The target is a fungal specific transcription factor from leotiomyceta, possibly just one domain of it.

Target sequence: MASYISPVLPTGTSVDPRAVAFFDTFYRTSDTPTAHGQYAKLFLPDATLIMASKKAAGFDQILALRQGMWAAVAARSHTVSKIFPFGSDSNEFMLYGTVKYTSKTGQDSSKEWAAHAELVEDASGELKLPFYQVYLDTAAPAS

Starting minibinder: QQRRRRRSNLSRAELEEFADEFLAGMEAAGVSDDEISDRAIDLAVDGEEIFSPEEKEEFREILRRRRQ

Predicted starting complex, target first:
């Protein structure tokens, strides 16, 4: 499958290809309107998701927050500009980029974001998020 | 004086449709209506970015009622 994201990666520092593949799946899933359960399953069952000031703990709250964000939105498209590992072979990352979205009434918007992510293997050997936090400047004007 | 563009003028029926979609999505992922906590409803409403404040409160009321 062709990659969904094309982030700039650091030169001279190794980024685990499995982590890049995880984020490719994560943002592809994030941008798939009906993939609510799939999105929530990319997190560990006891994970923390923080979306600006909104904190969701565990599967049910993550699923609810995810669906609320889509209630009036027809399309979302993330662009990941860079991935910054916290050192070689790290499972901790900072990311930043933009997200464009279109409301169900046809209105377009765009926002810049940064994120802090941690990755771990679950019992089946699949990478999952125990933690994901998105930072947004809520004072910034919509474009 | 003119009505603001960002007041989307969603009818009660349209808000009911959004609530149906939300509940169907929760059920499809294995969370039945009676398992949805007040916190989860608040997160869903607070995560919504387009409704007017009045539409958000109506959406919250619909979700709380339908959960029962």
């Amino acid at each position: 499958m062709a990659s969904y994201i094309s982030p700039v990666l650091p030169t001279g520092t190794s980024v685990d290809p499995r982590a890049v593949a995880f984020f490719d799946t994560f943002y592809r899933t994030s941008d798939t309107p009906t993939a609510h359960g799939q999105y929530a399953k990319l997190f560990l069952p006891d994970a923390t998701l923080i979306m600006a000031s909104k904190k969701a703990a565990g599967f049910d709250q993550i699923l609810a927050l995810r669906q609320g964000m889509w209630a009036a939105v027809a399309a979302r498209s993330h662009t990941v500009s860079k991935i910054f590992p916290f050192g070689s072979d790290s499972n901790e990352f900072m990311l930043y980029g933009t997200v464009k979205y279109t409301s169900k009434t046809g209105q377009d918007s765009s926002k810049e974001w940064a994120a802090h992510a941690e990755l771990v293997e679950d019992a089946s050997g699949e990478l999952k998020l125990p933690f994901y936090q998105v930072y947004l400047d809520t004072a910034a004007p919509a474009s | 004086q003119q009505r603001r563009r960002r007041r989307s003028n969603l009818s009660r029926a349209e808000l009911e449709e959004f609530a149906d979609e939300f509940l169907a999505g929760m059920e499809a992922a294995g969370v039945s209506d009676d398992e949805i906590s007040d916190r989860a409803i608040d997160l869903a409403v607070d995560g919504e970015e387009i409704f007017s404040p009045e539409e958000k409160e109506e959406f919250r009321e619909i979700l709380r009622r339908r959960r029962q």

Every structure and effect on binding described here is a computed estimate, presumably reasonable but never measured.

## Design 1: positions 44 and 49

With valine in place of the binder's Ala44 and threonine in place of Glu49, predicted affinity decreases. Valine fits more closely against the target's Ala64 and Gly68, but threonine gives up the glutamate's salt bridges to target Arg76 and Lys111, which may cost more. Mutations carry forward only when they improve on the running best, so that remains the starting design.

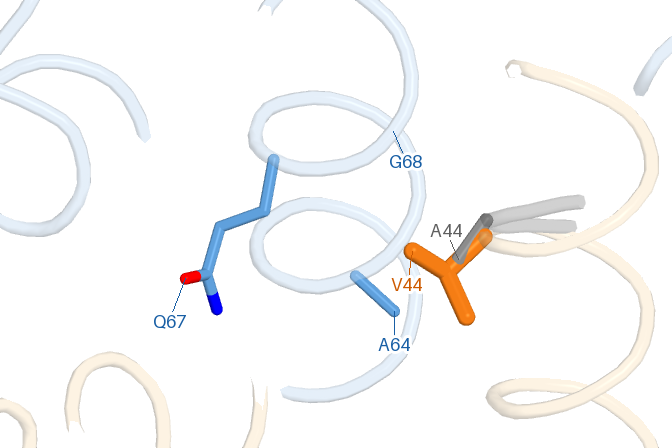
Valine in place of Ala44 near target Ala64, Gln67 and Gly68, with the old side chain gray, the new one orange and target residues blue. The close-ups each come from a single predicted structure, whose polar contacts are dashed; some don't hold up in repeat predictions, and the text doesn't count them.

## Design 2: positions 22 and 50

Methionine in place of Phe22 and glutamine in place of Ile50 are together predicted to be very harmful. Phe22 rests on the target's Ala64 and Gln67, and Ile50 on its Ala72 and Ser103. The variant cannot be placed reliably, perhaps because a flexible chain and a polar amide substitute poorly for firm hydrophobic groups.

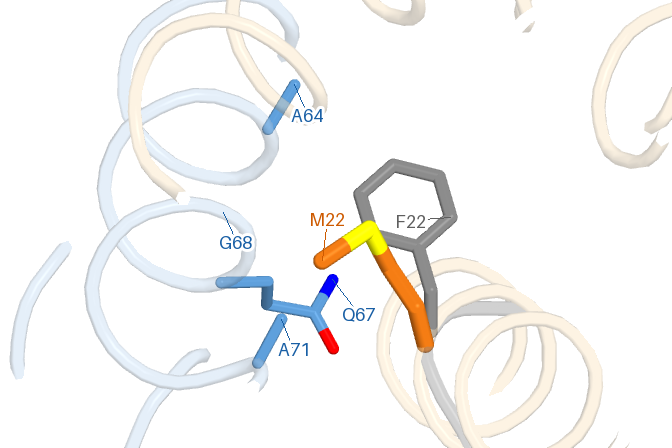
Methionine in place of Phe22, overlaid on the earlier pose near target Ala64 and Gln67.

## Design 3: positions 43 and 59

Computed binding goes down sharply with tyrosine in place of Leu43 and leucine in place of the binder's Phe59. No dependable binding arrangement emerges. Leu43 nestles among target Ala56, Gln61 and Leu65, where a tyrosine ring may not fit. Binder Phe59 only grazes target Ala71, though it could support the binder's fold.

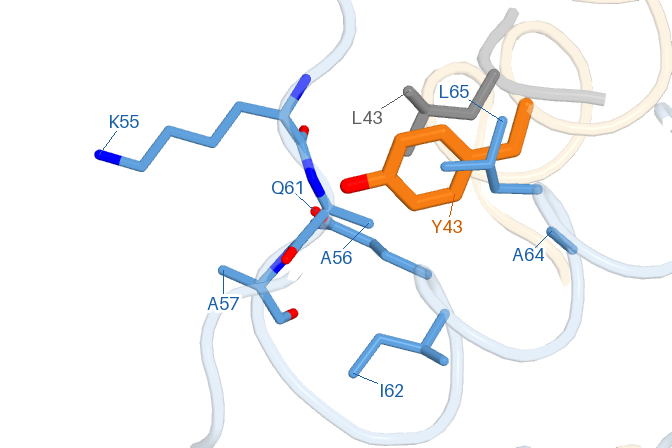
Tyrosine in place of Leu43, overlaid on the earlier pose near target Ala56, Gln61 and Leu65.

## Design 4: positions 40 and 51

Histidine in place of Ala40, with valine in place of Phe51, scores far below the running best and leaves the pose uncertain. Ala40 lies just off target Asp60 and Ala64, possibly leaving little room for a ring. Valine may also be too short to reach target Ala72 as Phe51 does.

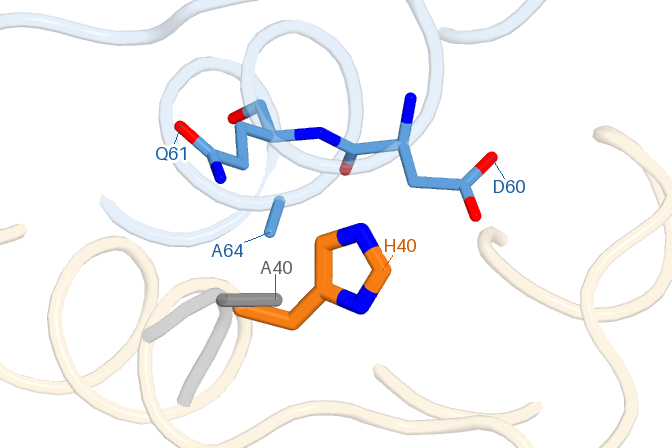
Histidine in place of Ala40, overlaid on the earlier pose near target Asp60, Gln61 and Ala64.

## Design 5: positions 31 and 47

With isoleucine in place of Val31 and alanine in place of Gly47, predicted affinity increases. Isoleucine keeps valine's contacts with target Phe59 and Asp60. Alanine's methyl group settles against target Leu65, Gly68 and Met69, which glycine only skims, and alanine generally steadies a helix. Either mutation could contribute, and both enter the running best.

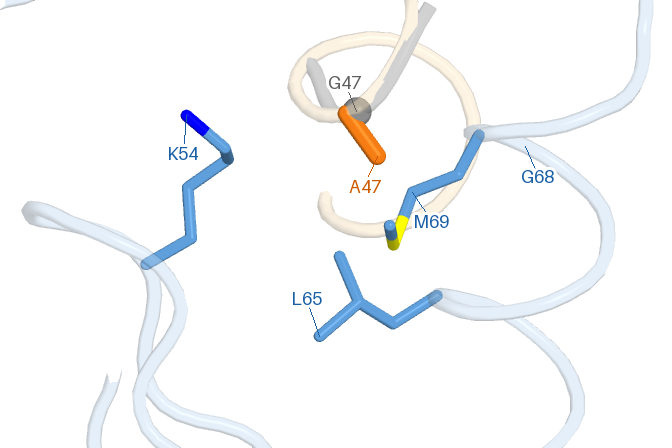
Alanine in place of Gly47 beside target Lys54, Leu65, Gly68 and Met69.

## Design 6: positions 22 and 43

Glutamine in place of Phe22 and threonine in place of Leu43 send computed binding far down. The complex has no trustworthy pose. Both mutations make a hydrophobic position polar, plausibly weakening the packing on target Ala64 and Gln67 at one site and Ala56 and Gln61 at the other.

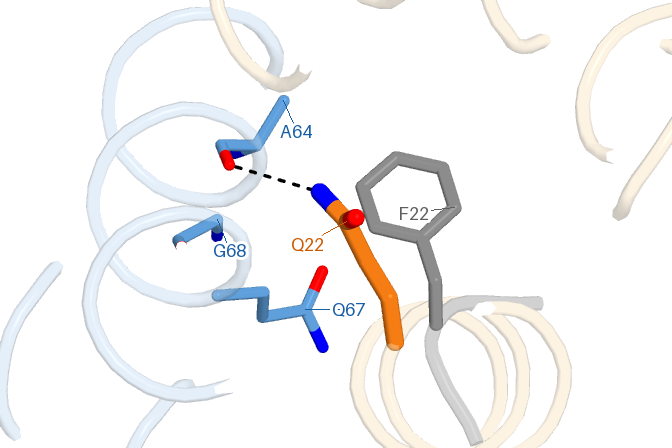
Glutamine in place of Phe22 near target Ala64, Gln67 and Gly68.

## Design 7: positions 21 and 48

Tyrosine in place of Glu21, with aspartate in place of Glu48, is predicted to be very harmful. Glu21's salt bridge to target Lys104 disappears, as does Glu48's hydrogen bond to the backbone of target Ala72. The binder shifts to a different pose, with Tyr21 near target Lys54 and Gln61 and Asp48 hydrogen bonded to target Gln67. These new contacts apparently do not compensate.

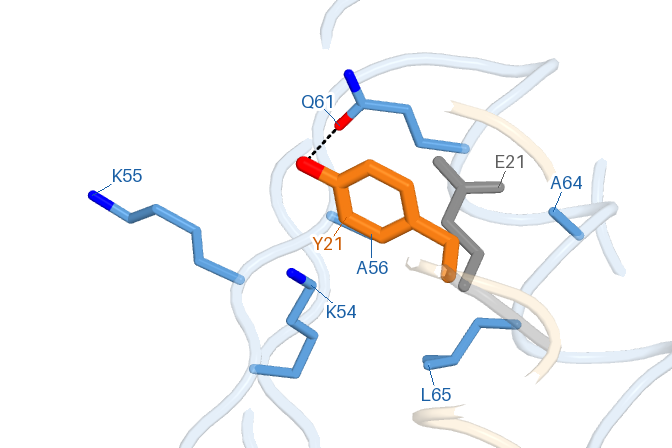
Tyrosine in place of Glu21 near target Lys54, Ala56 and Gln61, with the old binder overlaid on the new pose.

## Design 8: positions 46 and 50

Computed binding goes up with glutamate in place of Asp46 and phenylalanine in place of Ile50. Glutamate leans on target Lys54 as aspartate does. Phenylalanine keeps isoleucine's contacts with target Ala72 and Ser103 and extends to Val73 and Tyr101, so broader hydrophobic coverage is a likely explanation. Both mutations join the running best.

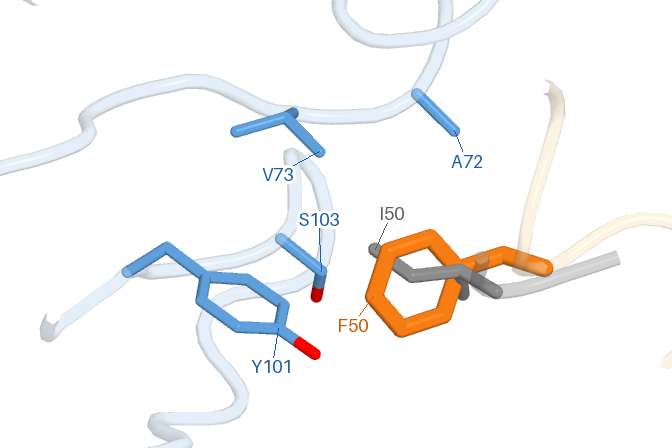
Phenylalanine in place of Ile50 among target Ala72, Val73, Tyr101 and Ser103.

## Design 9: positions 22 and 39

Leucine in place of Phe22, with alanine in place of Arg39, scores below the running best. Leucine retains the contacts with target Gln67 but loses Ala64. Alanine cannot make arginine's hydrogen bond to the backbone of target Lys55 and hardly reaches Gln61. Either shortening could be responsible.

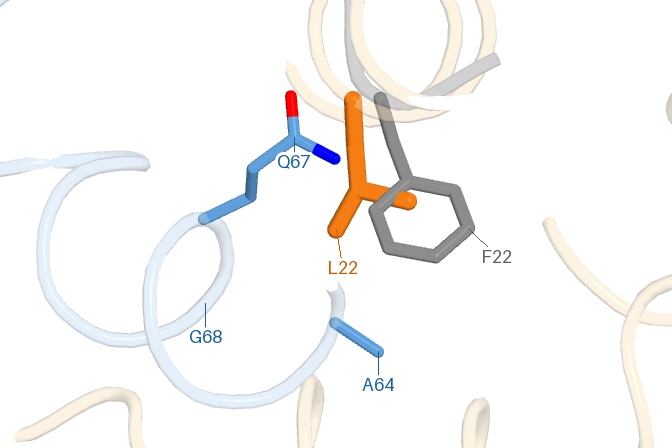
Leucine in place of Phe22 near target Ala64, Gln67 and Gly68.

## Design 10: positions 18 and 40

Predicted affinity decreases greatly with tryptophan in place of Phe18 and valine in place of Ala40. Tryptophan spreads from target Ala71 to Ala72 and Lys104, while valine presses on target Asp60 and Ala64. However, binder Met26, Leu43 and Ala47 lose contact with target Ala64, Leu65 and Lys54, respectively. The added bulk may prop the surfaces apart.

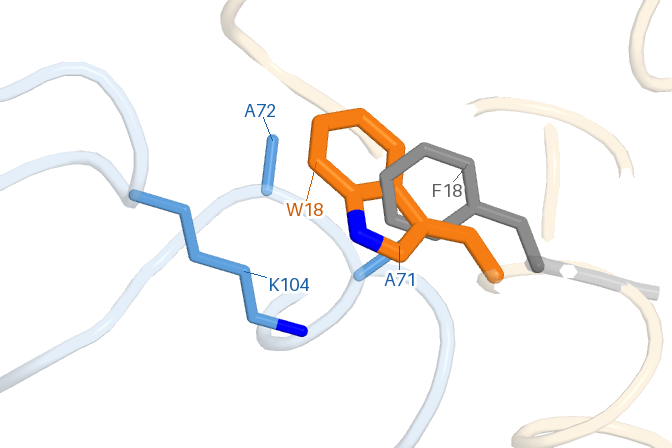
Tryptophan in place of Phe18 beside target Ala71, Ala72 and Lys104.

## Design 11: positions 5 and 52

Proline in place of Arg5 and threonine in place of Ser52 are predicted to be harmless, with no gain to carry forward. Neither original loop residue touches the target consistently, and of the replacements only proline brushes it, at Gln107.

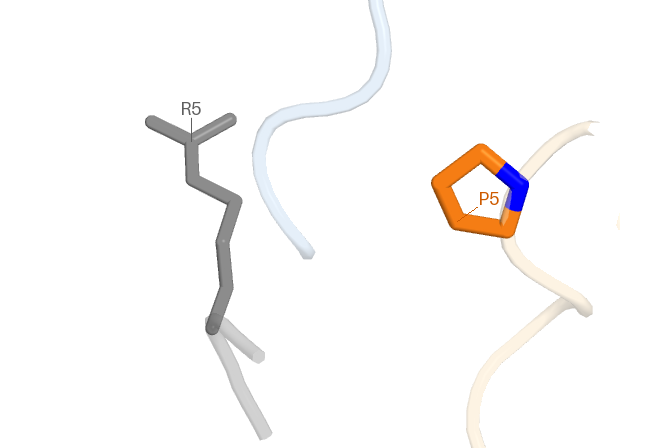
Proline in place of Arg5, with the old binder overlaid on the new pose and no target residue close enough to draw.

## Design 12: positions 48 and 50

With glutamine in place of Glu48 and isoleucine in place of Phe50, computed binding goes down steeply. Glutamine gains a hydrogen bond to the backbone of target Gly68, but isoleucine loses the ring's packing on target Val73 and Tyr101 and only skirts Ala72 and Ser103. That loss may matter, though the two mutations cannot be separated here.

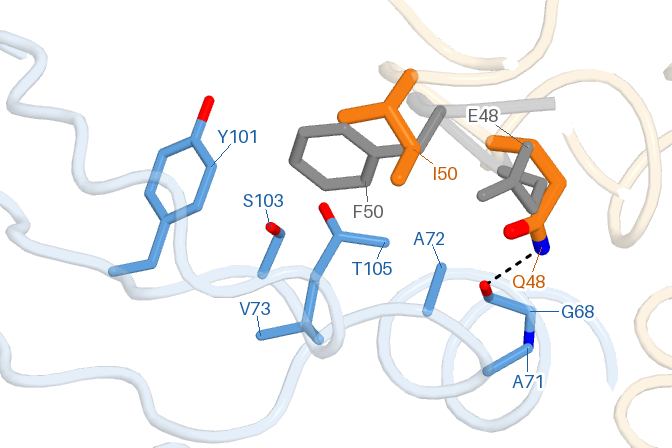
Isoleucine in place of Phe50 and glutamine in place of Glu48 near target Gly68, Ala72 and Tyr101.

## Design 13: positions 5 and 48

Threonine in place of Arg5, with aspartate in place of Glu48, scores level with the running best, which stands. Position 5 stays clear of the target, and either acid at 48 only grazes target Gly68 and Ala72. This tolerance points toward Tyr21 as the trouble in design 7.

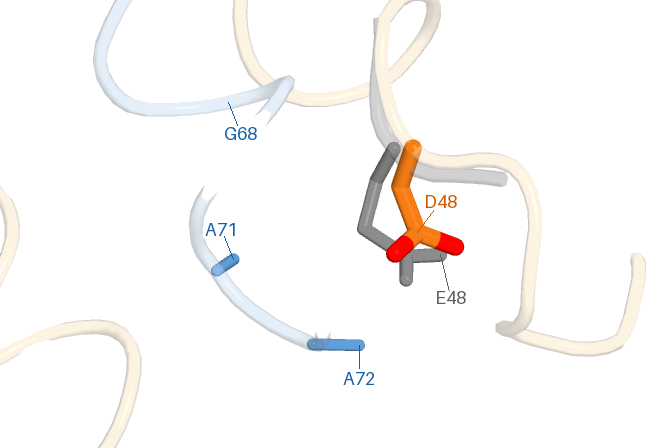
Aspartate in place of Glu48 near target Gly68, Ala71 and Ala72.

## Design 14: positions 5 and 40

Lysine in place of Arg5 and glutamate in place of Ala40 are predicted to be harmful. Position 5 again makes no lasting contact. Glutamate reaches target Gln61 and Ala64 but brings its negative charge close to target Asp60, making repulsion the likely cause.

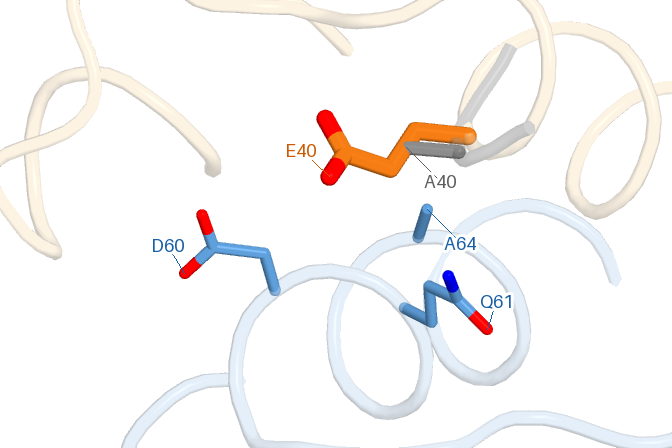
Glutamate in place of Ala40 beside target Asp60, Gln61 and Ala64.

## Design 15: positions 40 and 48

Predicted affinity increases with serine in place of Ala40 and alanine in place of Glu48, and this becomes the running best. Small, uncharged serine sits lightly by target Asp60, Gln61 and Ala64, while alanine just brushes target Gly68. Neither contact explains the gain. A subtle reseating may help, since binder Phe18 now reaches target Ala72, Phe51 reaches Ala71, and Phe50 trades Ala72 for Gln107.

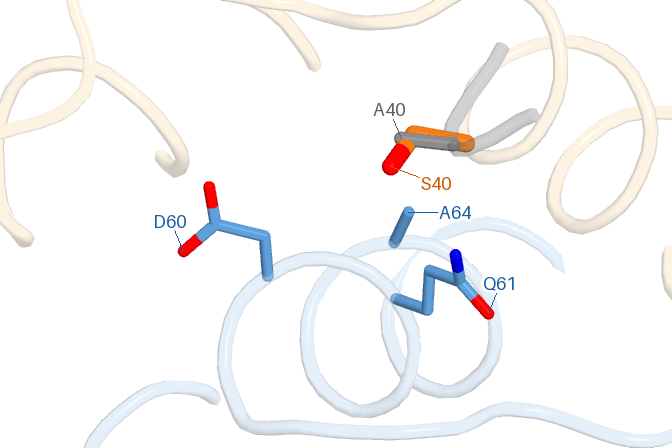
Serine in place of Ala40 near target Asp60, Gln61 and Ala64.

## Design 16: positions 7 and 46

Lysine in place of Arg7 and aspartate in place of Glu46 leave computed binding about unchanged and are not kept. Position 7 has no stable target contact, and the shorter acid merely loosens its touch on target Lys54. This suggests that Phe50 drives the gain in design 8.

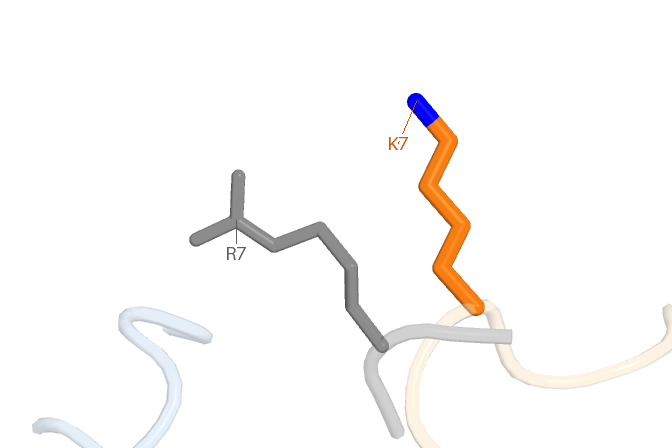
Lysine in place of Arg7, with the old binder overlaid on the new pose and no target residue within drawing range.

## Design 17: positions 47 and 50

Glycine in place of Ala47 and isoleucine in place of Phe50 are predicted to be harmless, and the running best stands. Glycine eases off target Lys54 and Met69, while isoleucine covers less surface but holds target Ala72, Tyr101 and Ser103. Binder Ala48 gains a backbone hydrogen bond to target Gly68, and Glu49 a salt bridge to target Lys54. These may offset the losses, including Glu21's salt bridge, so the value of Ala47 and Phe50 seems to depend on their neighbors.

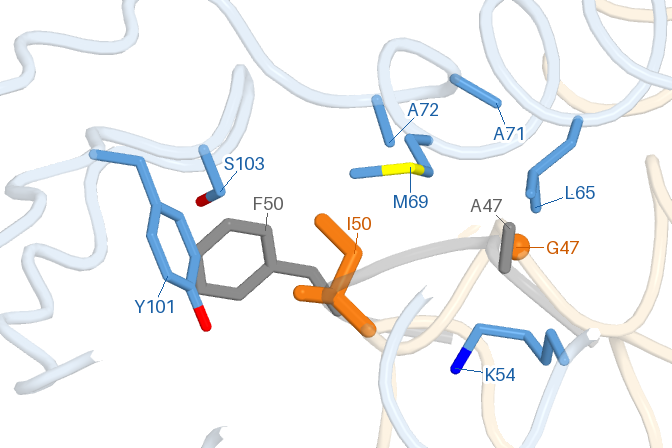
Isoleucine in place of Phe50 and glycine in place of Ala47 near target Lys54, Met69 and Tyr101.

## Design 18: positions 21 and 40

Lysine in place of Glu21, with aspartate in place of Ser40, scores far below the running best and yields no convincing pose. Lysine would replace a salt bridge to target Lys104 with like charges, and aspartate would put an acid beside target Asp60. Either repulsion could be to blame.

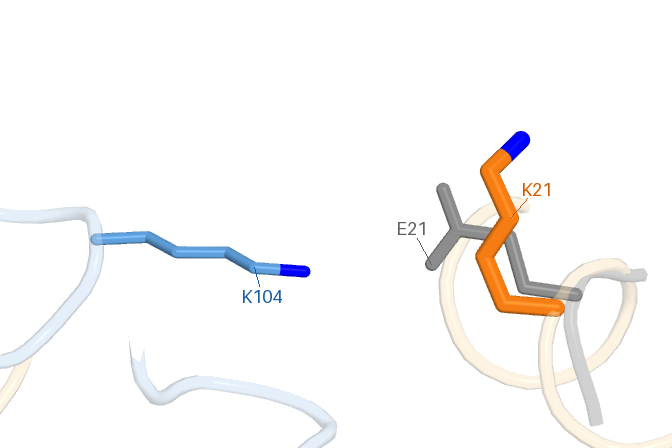
Lysine in place of Glu21, overlaid on the earlier pose near target Lys104.

## What the predictions favor

The best overall is design 15, which scores far above the start and has a confidently predicted interface. It carries Ile31, Ser40, Glu46, Ala47, Ala48 and Phe50.

Final sequence: QQRRRRRSNLSRAELEEFADEFLAGMEAAGISDDEISDRSIDLAVEAAEFFSPEEKEEFREILRRRRQ

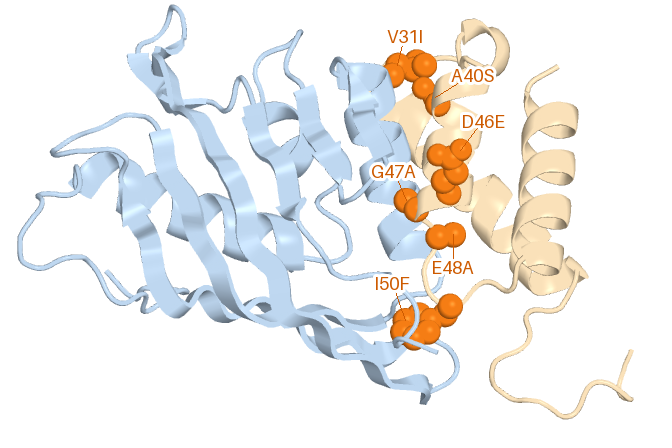
The final complex, with the target pale blue, the binder pale orange and side chains that differ from the start as orange spheres.

The predictions favor hydrophobic binder residues along the target surface from Phe59 to Ala72: phenylalanine at 18, 22 and 51, Met26, Ile31, Leu43 and a small residue at 47. Binder Phe50 extends that cover to target Val73 and Tyr101, though isoleucine can serve in some settings. Around this core, the modelled interface pairs binder Glu21 with target Lys104, Glu49 with target Lys111, and Arg39 with the backbone of target Lys55.

Position 40 appears to need a small, uncharged side chain, while 5, 7 and 52 seem tolerant, and either acid suits 46. Most evidence comes from paired mutations, but it argues against bulk or negative charge near target Asp60, positive charge facing target Lys104, and polar replacements at binder positions 22, 43 and 50.